The target is 5-hydroxyisourate hydrolase from Lecanoromycetidae.

Target sequence: METAGPVQPQPSSIIQTSPTKDPITCHVLDLTTGRPAPSLSVTLTLLRPLGPSTPFKAITNADGRVTKWQGEEGPSLQEMFDNLAEHPDGKLVWALKFETGQYYGEGNTFFPEVEVRFFVFPREGHYHVPLLLGPWSYTTYRGS

Starting minibinder sequence: SYDADAAYRGFANFLQDLGEYSSIELVVGAAESIIAALRGGGAEPELLRRLEELLQRYREEAQ

Structure prediction before any mutation:
Amino acid sequence: METAGPVQPQPSSIIQTSPTKDPITCHVLDLTTGRPAPSLSVTLTLLRPLGPSTPFKAITNADGRVTKWQGEEGPSLQEMFDNLAEHPDGKLVWALKFETGQYYGEGNTFFPEVEVRFFVFPREGHYHVPLLLGPWSYTTYRGS
Amino acid sequence: SYDADAAYRGFANFLQDLGEYSSIELVVGAAESIIAALRGGGAEPELLRRLEELLQRYREEAQ
């Protein structure tokens, strides 16, 4: 007798690591629409110490946010923060680069890209970089 | 068609997100910058009026 079970093998119940946000996040609002900026390509690069790292990459989600980054090789962003937190007097420099020319179309903006460089003390745990984006101006803020 | 409610909710959500990481004074400044940029760009008067009401609520919270 055939066991009828459309019970498909589930992909294993993967032990899901915590879905915590990465230690650097950003949120982009598009001033021309008054809405989040979805599908905007963003890279994140450690600039100091030791010059530019291999970039992490992301695309903003439907809410205009990046909360997790994709690395290629080497440590994850969280692993880099954990390792660099062992150097308590280190002040890091990170850069976010928003591909605004691709987003608006190069003929429709003054900015082929927007790059924001900011200081990070890894023991502070989390940094959020907001961007108010328009084709002719942009504004960002530092939270505490 | 333009949806002023959706635009308002997008700005309100952005400011709320900012407020999780920033002082109320910085949220007030961000709201002021948004309104100035939208006014210069000719945004709908109803959207501007709603955002100005939201800005006033943040200013009162900052006191």

Every structure and effect described here is a prediction, and none rests on a binding measurement.

The first candidate carries Asp17Ala, in the binder's first helix. The original aspartate lies against target His27 and Arg65, forming a hydrogen bond with the histidine and a salt bridge with the arginine. The predicted effect is negative, so the starting design remains the parent, the best design so far. The variant has no reliably modelled position on the target, probably because alanine can make neither polar interaction.

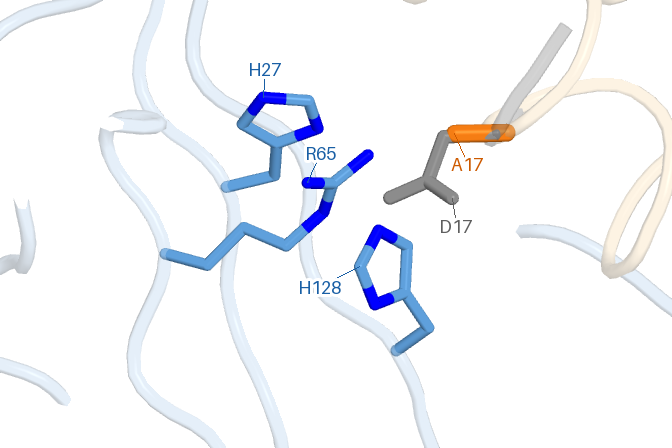
Asp17Ala is overlaid on the parent's pose near target His27, Arg65 and His128, with the old side chain gray, the new one orange and target residues blue. The close-ups each come from a single predicted structure, whose polar contacts are dashed; some don't hold up in repeat predictions, and the text doesn't count them.

Phe14Ser+Leu26Asp alters both helices. Binder Phe14 rests on target His27, Leu29, Pro130, Leu131 and Leu132, whereas Leu26, in the binder's second helix, only grazes target Arg142 and Gly143. The pair has a negative predicted effect and yields no dependable complex. Removing an aromatic ring from a largely nonpolar strand surface is a plausible cause, although the mutations cannot be separated.

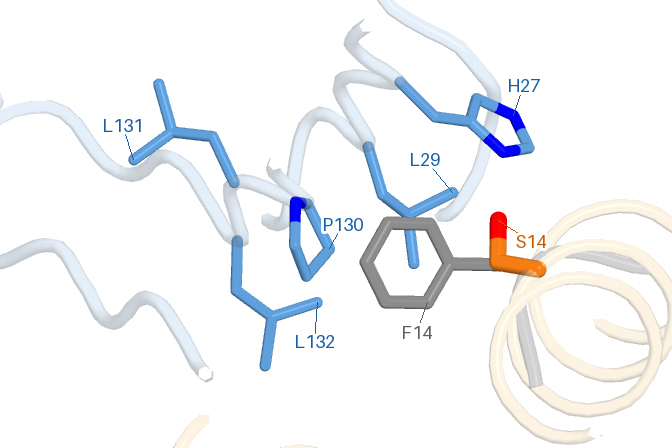
Phe14Ser is superimposed on the parent's pose beside target His27, Leu29 and Pro130 to Leu132.

In Tyr21Asp+Ala30Val, the replaced tyrosine hydrogen-bonds to target Lys21, lies against His126 and His128, and has a backbone hydrogen bond with Ser144. Binder Ala30 touches target Tyr141. The predicted effect is negative, and the binder's placement becomes uncertain. Aspartate may be too short to cover the histidines, though the valine could also contribute.

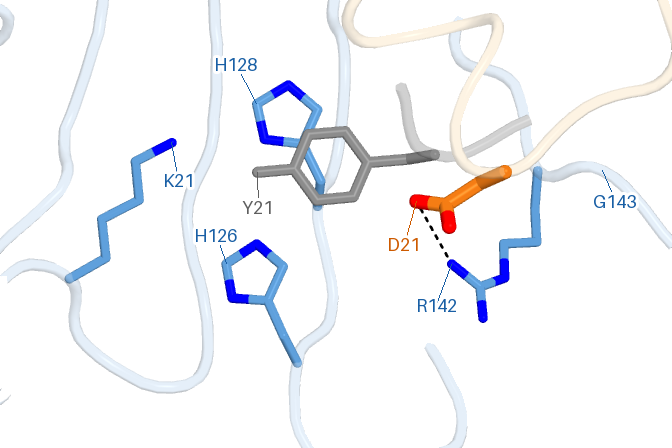
Tyr21Asp is shown with target Lys21, His126, His128, Arg142 and Gly143.

Phe14Leu puts an aliphatic side chain where the ring covers target His27, Leu29 and Pro130 to Leu132. This mutation is negative in its predicted effect, with no trustworthy bound arrangement. Hydrophobicity alone thus seems insufficient here, and the patch probably needs the broad, flat face of phenylalanine.

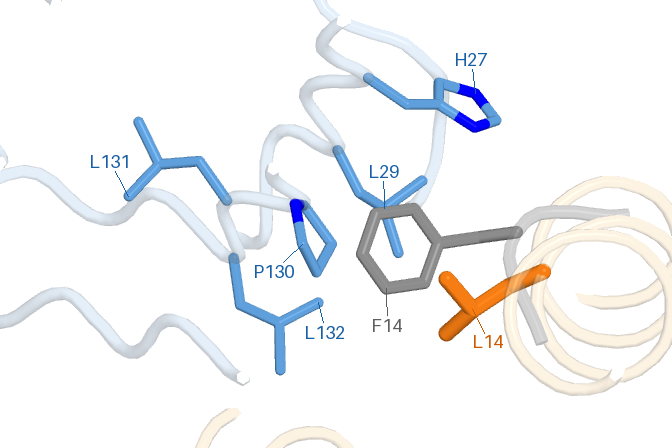
Phe14Leu is overlaid on the parent's pose among target His27, Leu29 and Pro130 to Leu132.

Tyr21His+Ala36Ser exchanges the tyrosine that meets target Lys21, His126 and His128, along with a second-helix alanine that has no persistent target contact. A negative predicted effect follows, and the new contacts cannot be assigned. The smaller histidine may lack tyrosine's reach, while serine may weaken the helix.

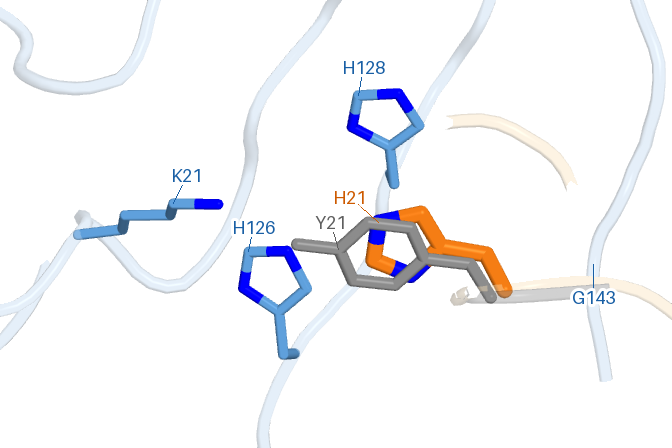
Tyr21His is placed on the parent's pose with target Lys21, His126, His128 and Gly143.

Asp3Ser+Leu26Asp changes two peripheral binder residues: Asp3 brushes target Arg35, and Leu26 brushes target Arg142 and Gly143. The predicted effect is negative, and no convincing complex emerges. Such faint contacts do not explain the result, although both candidates containing Leu26Asp fall below the parent.

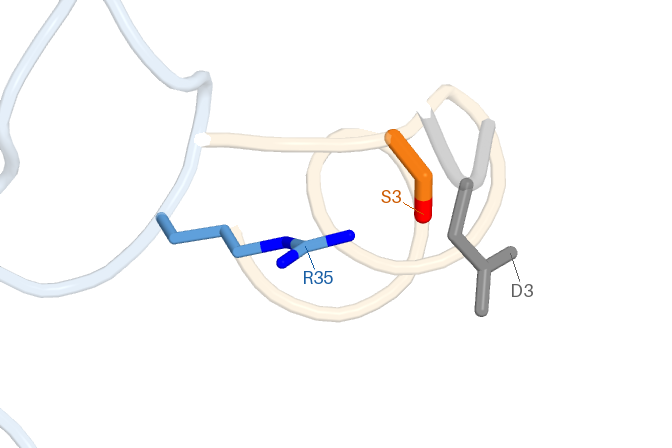
Asp3Ser is superimposed on the parent's pose next to target Arg35.

Ala7Pro+Ala37Tyr replaces a first-helix alanine seated on target Gly34 and a second-helix alanine that just reaches target Leu31. The predicted effect is roughly neutral, and the parent is retained. Pro7 meets target Gly34 and Arg35, and Tyr37 settles against target Leu31. However, binder Phe11 loses its packing with that leucine, and binder Ser33 loses its hydrogen bond to target Tyr141, so gains and losses may cancel.

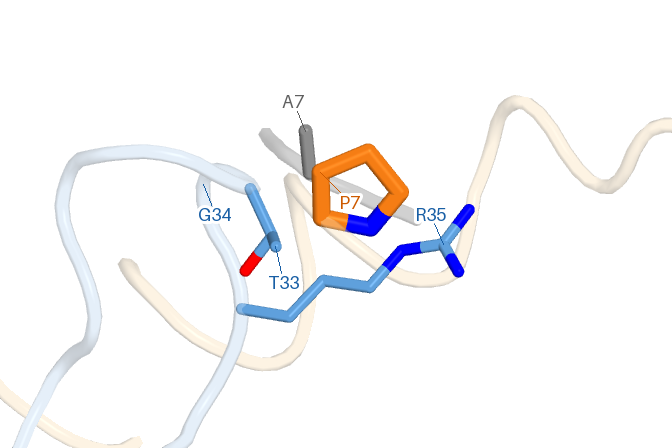
Ala7Pro is shown with target Thr33, Gly34 and Arg35.

Asp3Glu+Ser33His lengthens the acidic residue that skims target Arg35 and replaces the second-helix serine hydrogen-bonded to target Tyr141. The predicted effect is positive, and this candidate becomes the parent. Glu3 remains marginal, whereas His33 keeps the hydrogen bond and adds packing against target Leu132 and Thr139. Binder Ile34 gains contact with target Leu29, while binder Tyr21 loses its hydrogen bond to target Lys21. A ring that both packs and hydrogen-bonds could account for the gain, but neither mutation is tested alone.

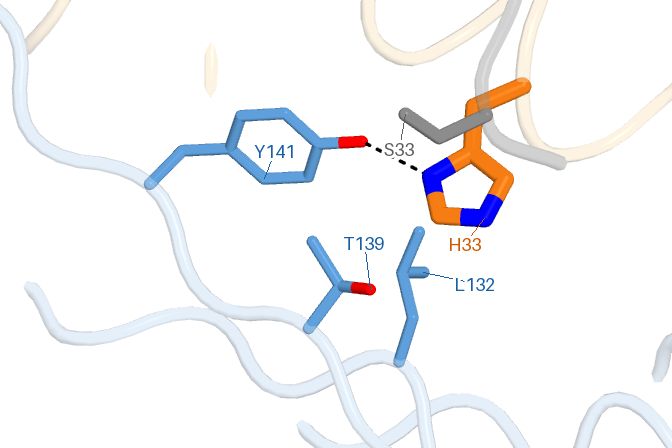
Ser33His is shown with target Leu132, Thr139 and Tyr141.

Glu20Thr+Tyr21His alters neighbors at the end of the first helix. In the parent, Glu20 scarcely contacts target Lys21, and Tyr21 leans on target His126 and His128. Here the predicted effect is strongly negative, leaving the binding geometry unresolved. This second setback involving Tyr21His suggests a preference for tyrosine, though removing a negative charge near the lysine may also matter.

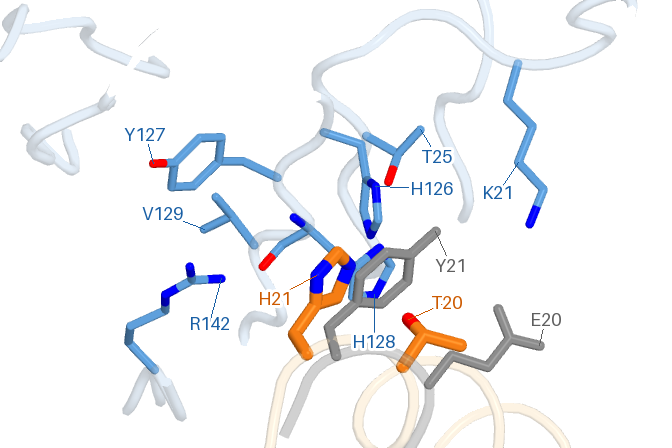
Glu20Thr+Tyr21His is overlaid on the parent's pose near target residues including Lys21, Thr25, His126 and His128.

Asn13Asp introduces a charge at a first-helix position in light contact with target His27 and Arg65. The prediction is essentially unchanged, and the mutation is not carried forward. Asp13 forms a salt bridge with target Arg65. Binder Asp17 already pairs with that arginine, which may limit the value of another carboxylate.

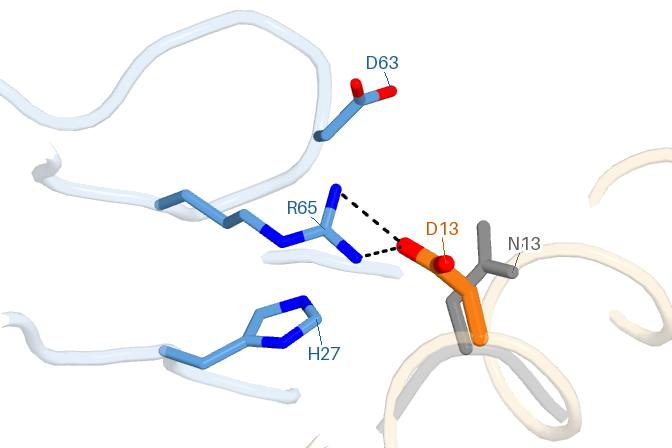
Asn13Asp is shown with target His27, Asp63 and Arg65.

Ser22His+His33Trp enlarges a loop serine on the fringe of target Arg142 and Gly143, and the histidine that engages target Leu132, Thr139 and Tyr141. The combination has a strongly negative predicted effect and cannot be placed with confidence. Tryptophan may be too bulky to preserve the histidine's hydrogen bond, or the loop may accommodate its mutation poorly.

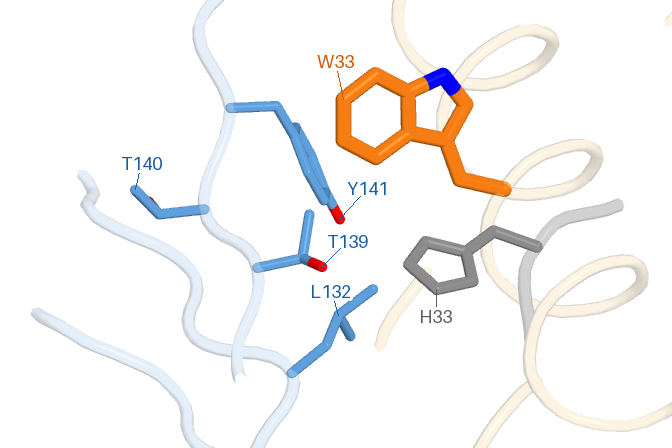
His33Trp is shown with target Leu132, Thr139, Thr140 and Tyr141.

Ala6Lys+Leu26Lys adds positive charge to both helices. In the current parent, Ala6 sits against target Arg35, and Leu26 against target Tyr141 and Arg142. The predicted effect is negative. Lys6 keeps its contact but brings a like charge close to Arg35, and Lys26 only grazes the leucine's former partners. Repulsion and looser packing probably outweigh a new salt bridge between binder Glu3 and target Arg35.

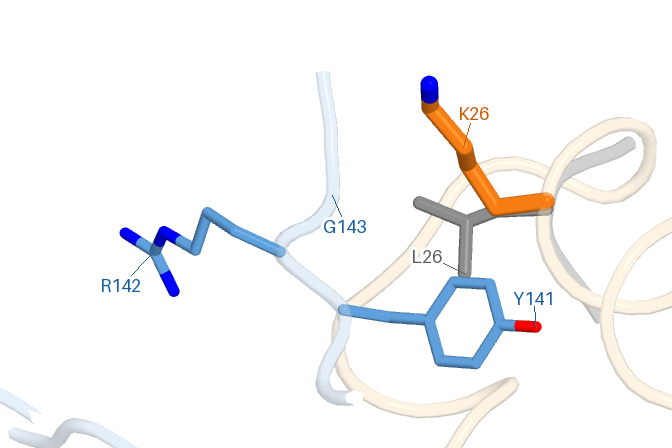
Leu26Lys is shown with target Tyr141, Arg142 and Gly143.

In Asn13Asp+Ala37Gly, both original residues make only glancing contacts, Asn13 with target His27 and Arg65 and Ala37 with target Leu31. The predicted effect proves strongly negative, with no well-defined complex. Because Asn13Asp alone is neutral on the same parent, the glycine is the likely cause. It may destabilize the second helix, and it removes the methyl group facing the target leucine.

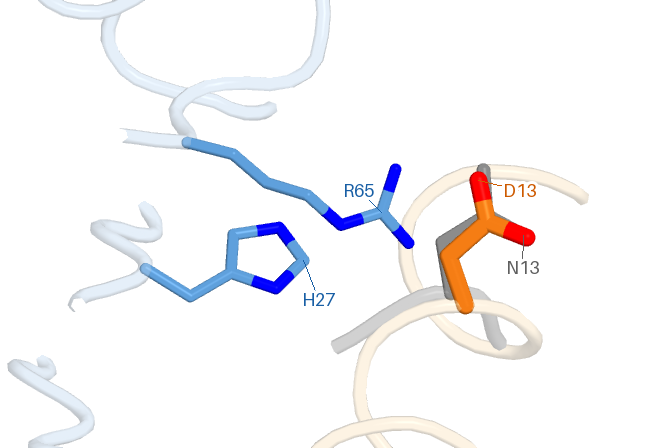
Asn13Asp is superimposed on the parent's pose beside target His27 and Arg65.

Phe14Ile+His33Leu substitutes aliphatic side chains for two rings. Binder Phe14 now spans target His27 to Leu29 and Pro130 to Leu132, while His33 contacts target Leu132 and Thr139 and hydrogen-bonds to Tyr141. A strongly negative predicted effect results, and the interface cannot be modelled reliably. Isoleucine presumably covers less of the strands and leucine cannot supply the hydrogen bond, but their shares of the loss are unknown.

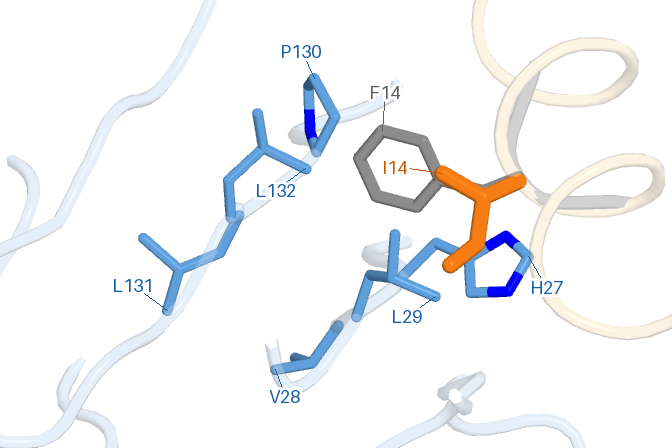
Phe14Ile is overlaid on the parent's pose with target His27 to Leu29 and Pro130 to Leu132.

Gly10Tyr+Asp17Gln replaces a first-helix glycine that lightly touches target Leu29 and Pro36, and the aspartate that bonds to target His27 and Arg65. The predicted effect is strongly negative, and the binder has no clear placement. Glutamine lacks the charge for a salt bridge, and tyrosine may not fit where glycine approaches the target; either could be responsible.

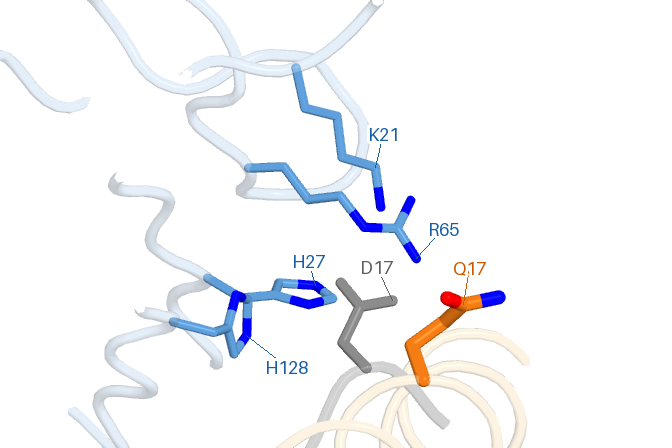
Asp17Gln is placed on the parent's pose near target Lys21, His27, Arg65 and His128.

Phe11Val shrinks a first-helix side chain that, in this parent, makes only slight contact with target Leu29 and Gly34. The predicted effect is strongly positive, making this candidate the new parent. Val11 packs against both target residues. The compact side chain probably suits a space in which the ring sits awkwardly, letting the helix rest more closely on the target.

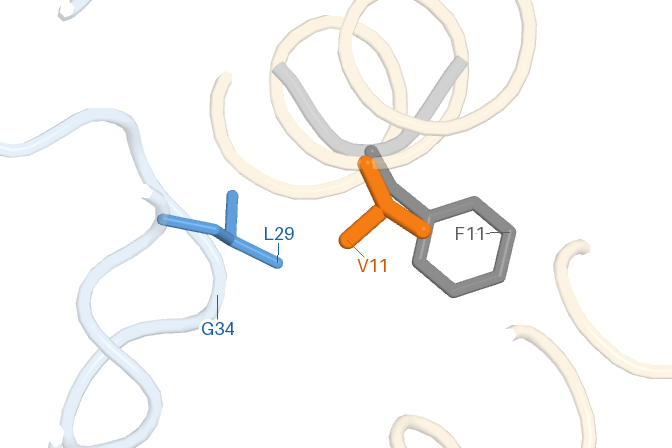
Phe11Val is shown with target Leu29 and Gly34.

Ala7His enlarges the residue one helical turn from binder Val11, where alanine rests on target Gly34. Its predicted effect is strongly negative. His7 hydrogen-bonds to the backbone of target Thr33 and Gly34 and contacts Gly34 and Arg35, but binder Val11 no longer packs against that glycine. The histidine may prop the helix away from the surface, at a cost its new bonds do not repay.

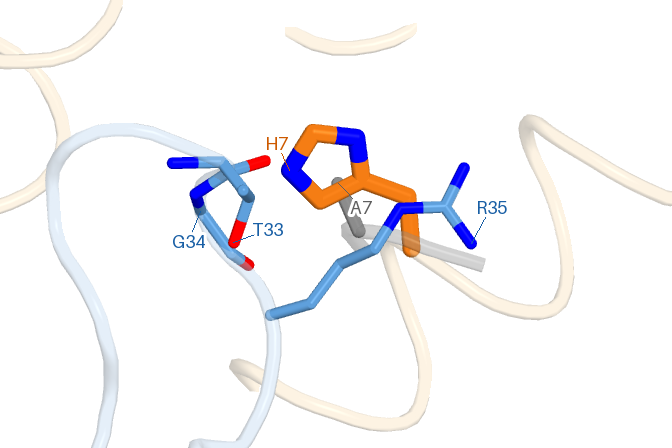
Ala7His is shown with target Thr33, Gly34 and Arg35.

Asn13Asp+Ala30Val changes the asparagine bordering target His27 and Arg65 and the alanine lying on target Tyr141. The predicted effect is positive, and both mutations are kept. Asp13 forms a salt bridge with target Arg65 despite the nearby like charge of Asp63, and Val30 stays on target Tyr141. Binder Asp17 gains packing with target Arg65 and a hydrogen bond to His128, and binder Glu20 gains a salt bridge with target Lys21, while binder Phe14 loses contact with target Leu131. A small shift in seating may underlie the gain. Neither mutation is isolated on this parent, and their earlier appearances suggest that the benefit depends on context.

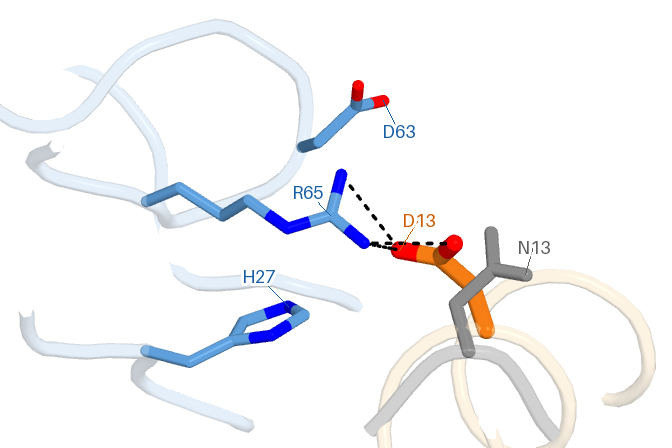
Asn13Asp is shown beside target His27, Asp63 and Arg65.

The best design overall is this candidate, which carries Asp3Glu+Phe11Val+Asn13Asp+Ala30Val+Ser33His. Relative to the start, the predicted effect is strongly positive, and the interface is modelled with confidence.

Final sequence: SYEADAAYRGVADFLQDLGEYSSIELVVGVAEHIIAALRGGGAEPELLRRLEELLQRYREEAQ

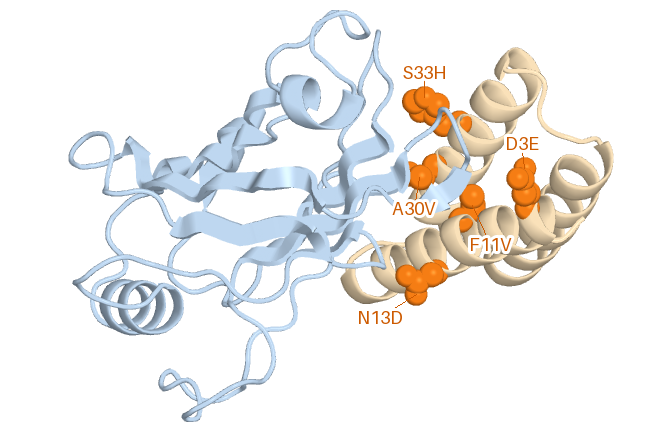
The final complex is shown with the target pale blue, the binder pale orange and the side chains that differ from the start as orange spheres.

Against this target, the predictions favor a closely fitted nonpolar center with polar anchors beside it. Binder position 14 prefers phenylalanine over target His27, Val28, Leu29, Pro130 and Leu132, and even leucine falls short. Position 11 prefers a compact valine against target Leu29 and Gly34. Position 17 favors aspartate, which links target His27, Arg65 and His128.

Evidence from paired mutations supports tyrosine at binder position 21, against target Lys21, His126 and His128, and histidine at 33, against target Leu132, Thr139 and Tyr141. Binder Leu26 and Val30 cover target Tyr141, while binder Leu18 and Ile34 extend the nonpolar center. Acidic residues at binder positions 13 and 20 complement target Arg65 and Lys21, although Asn13Asp alone brings no clear gain.

The predictions argue against histidine at binder position 7 and glycine at 37 and, less certainly, against charge at 26, lysine at 6, tyrosine at 10 and tryptophan at 33. Additional hydrogen bonds or salt bridges do not by themselves improve predicted binding, and appear useful only when the helices keep their close fit to the target.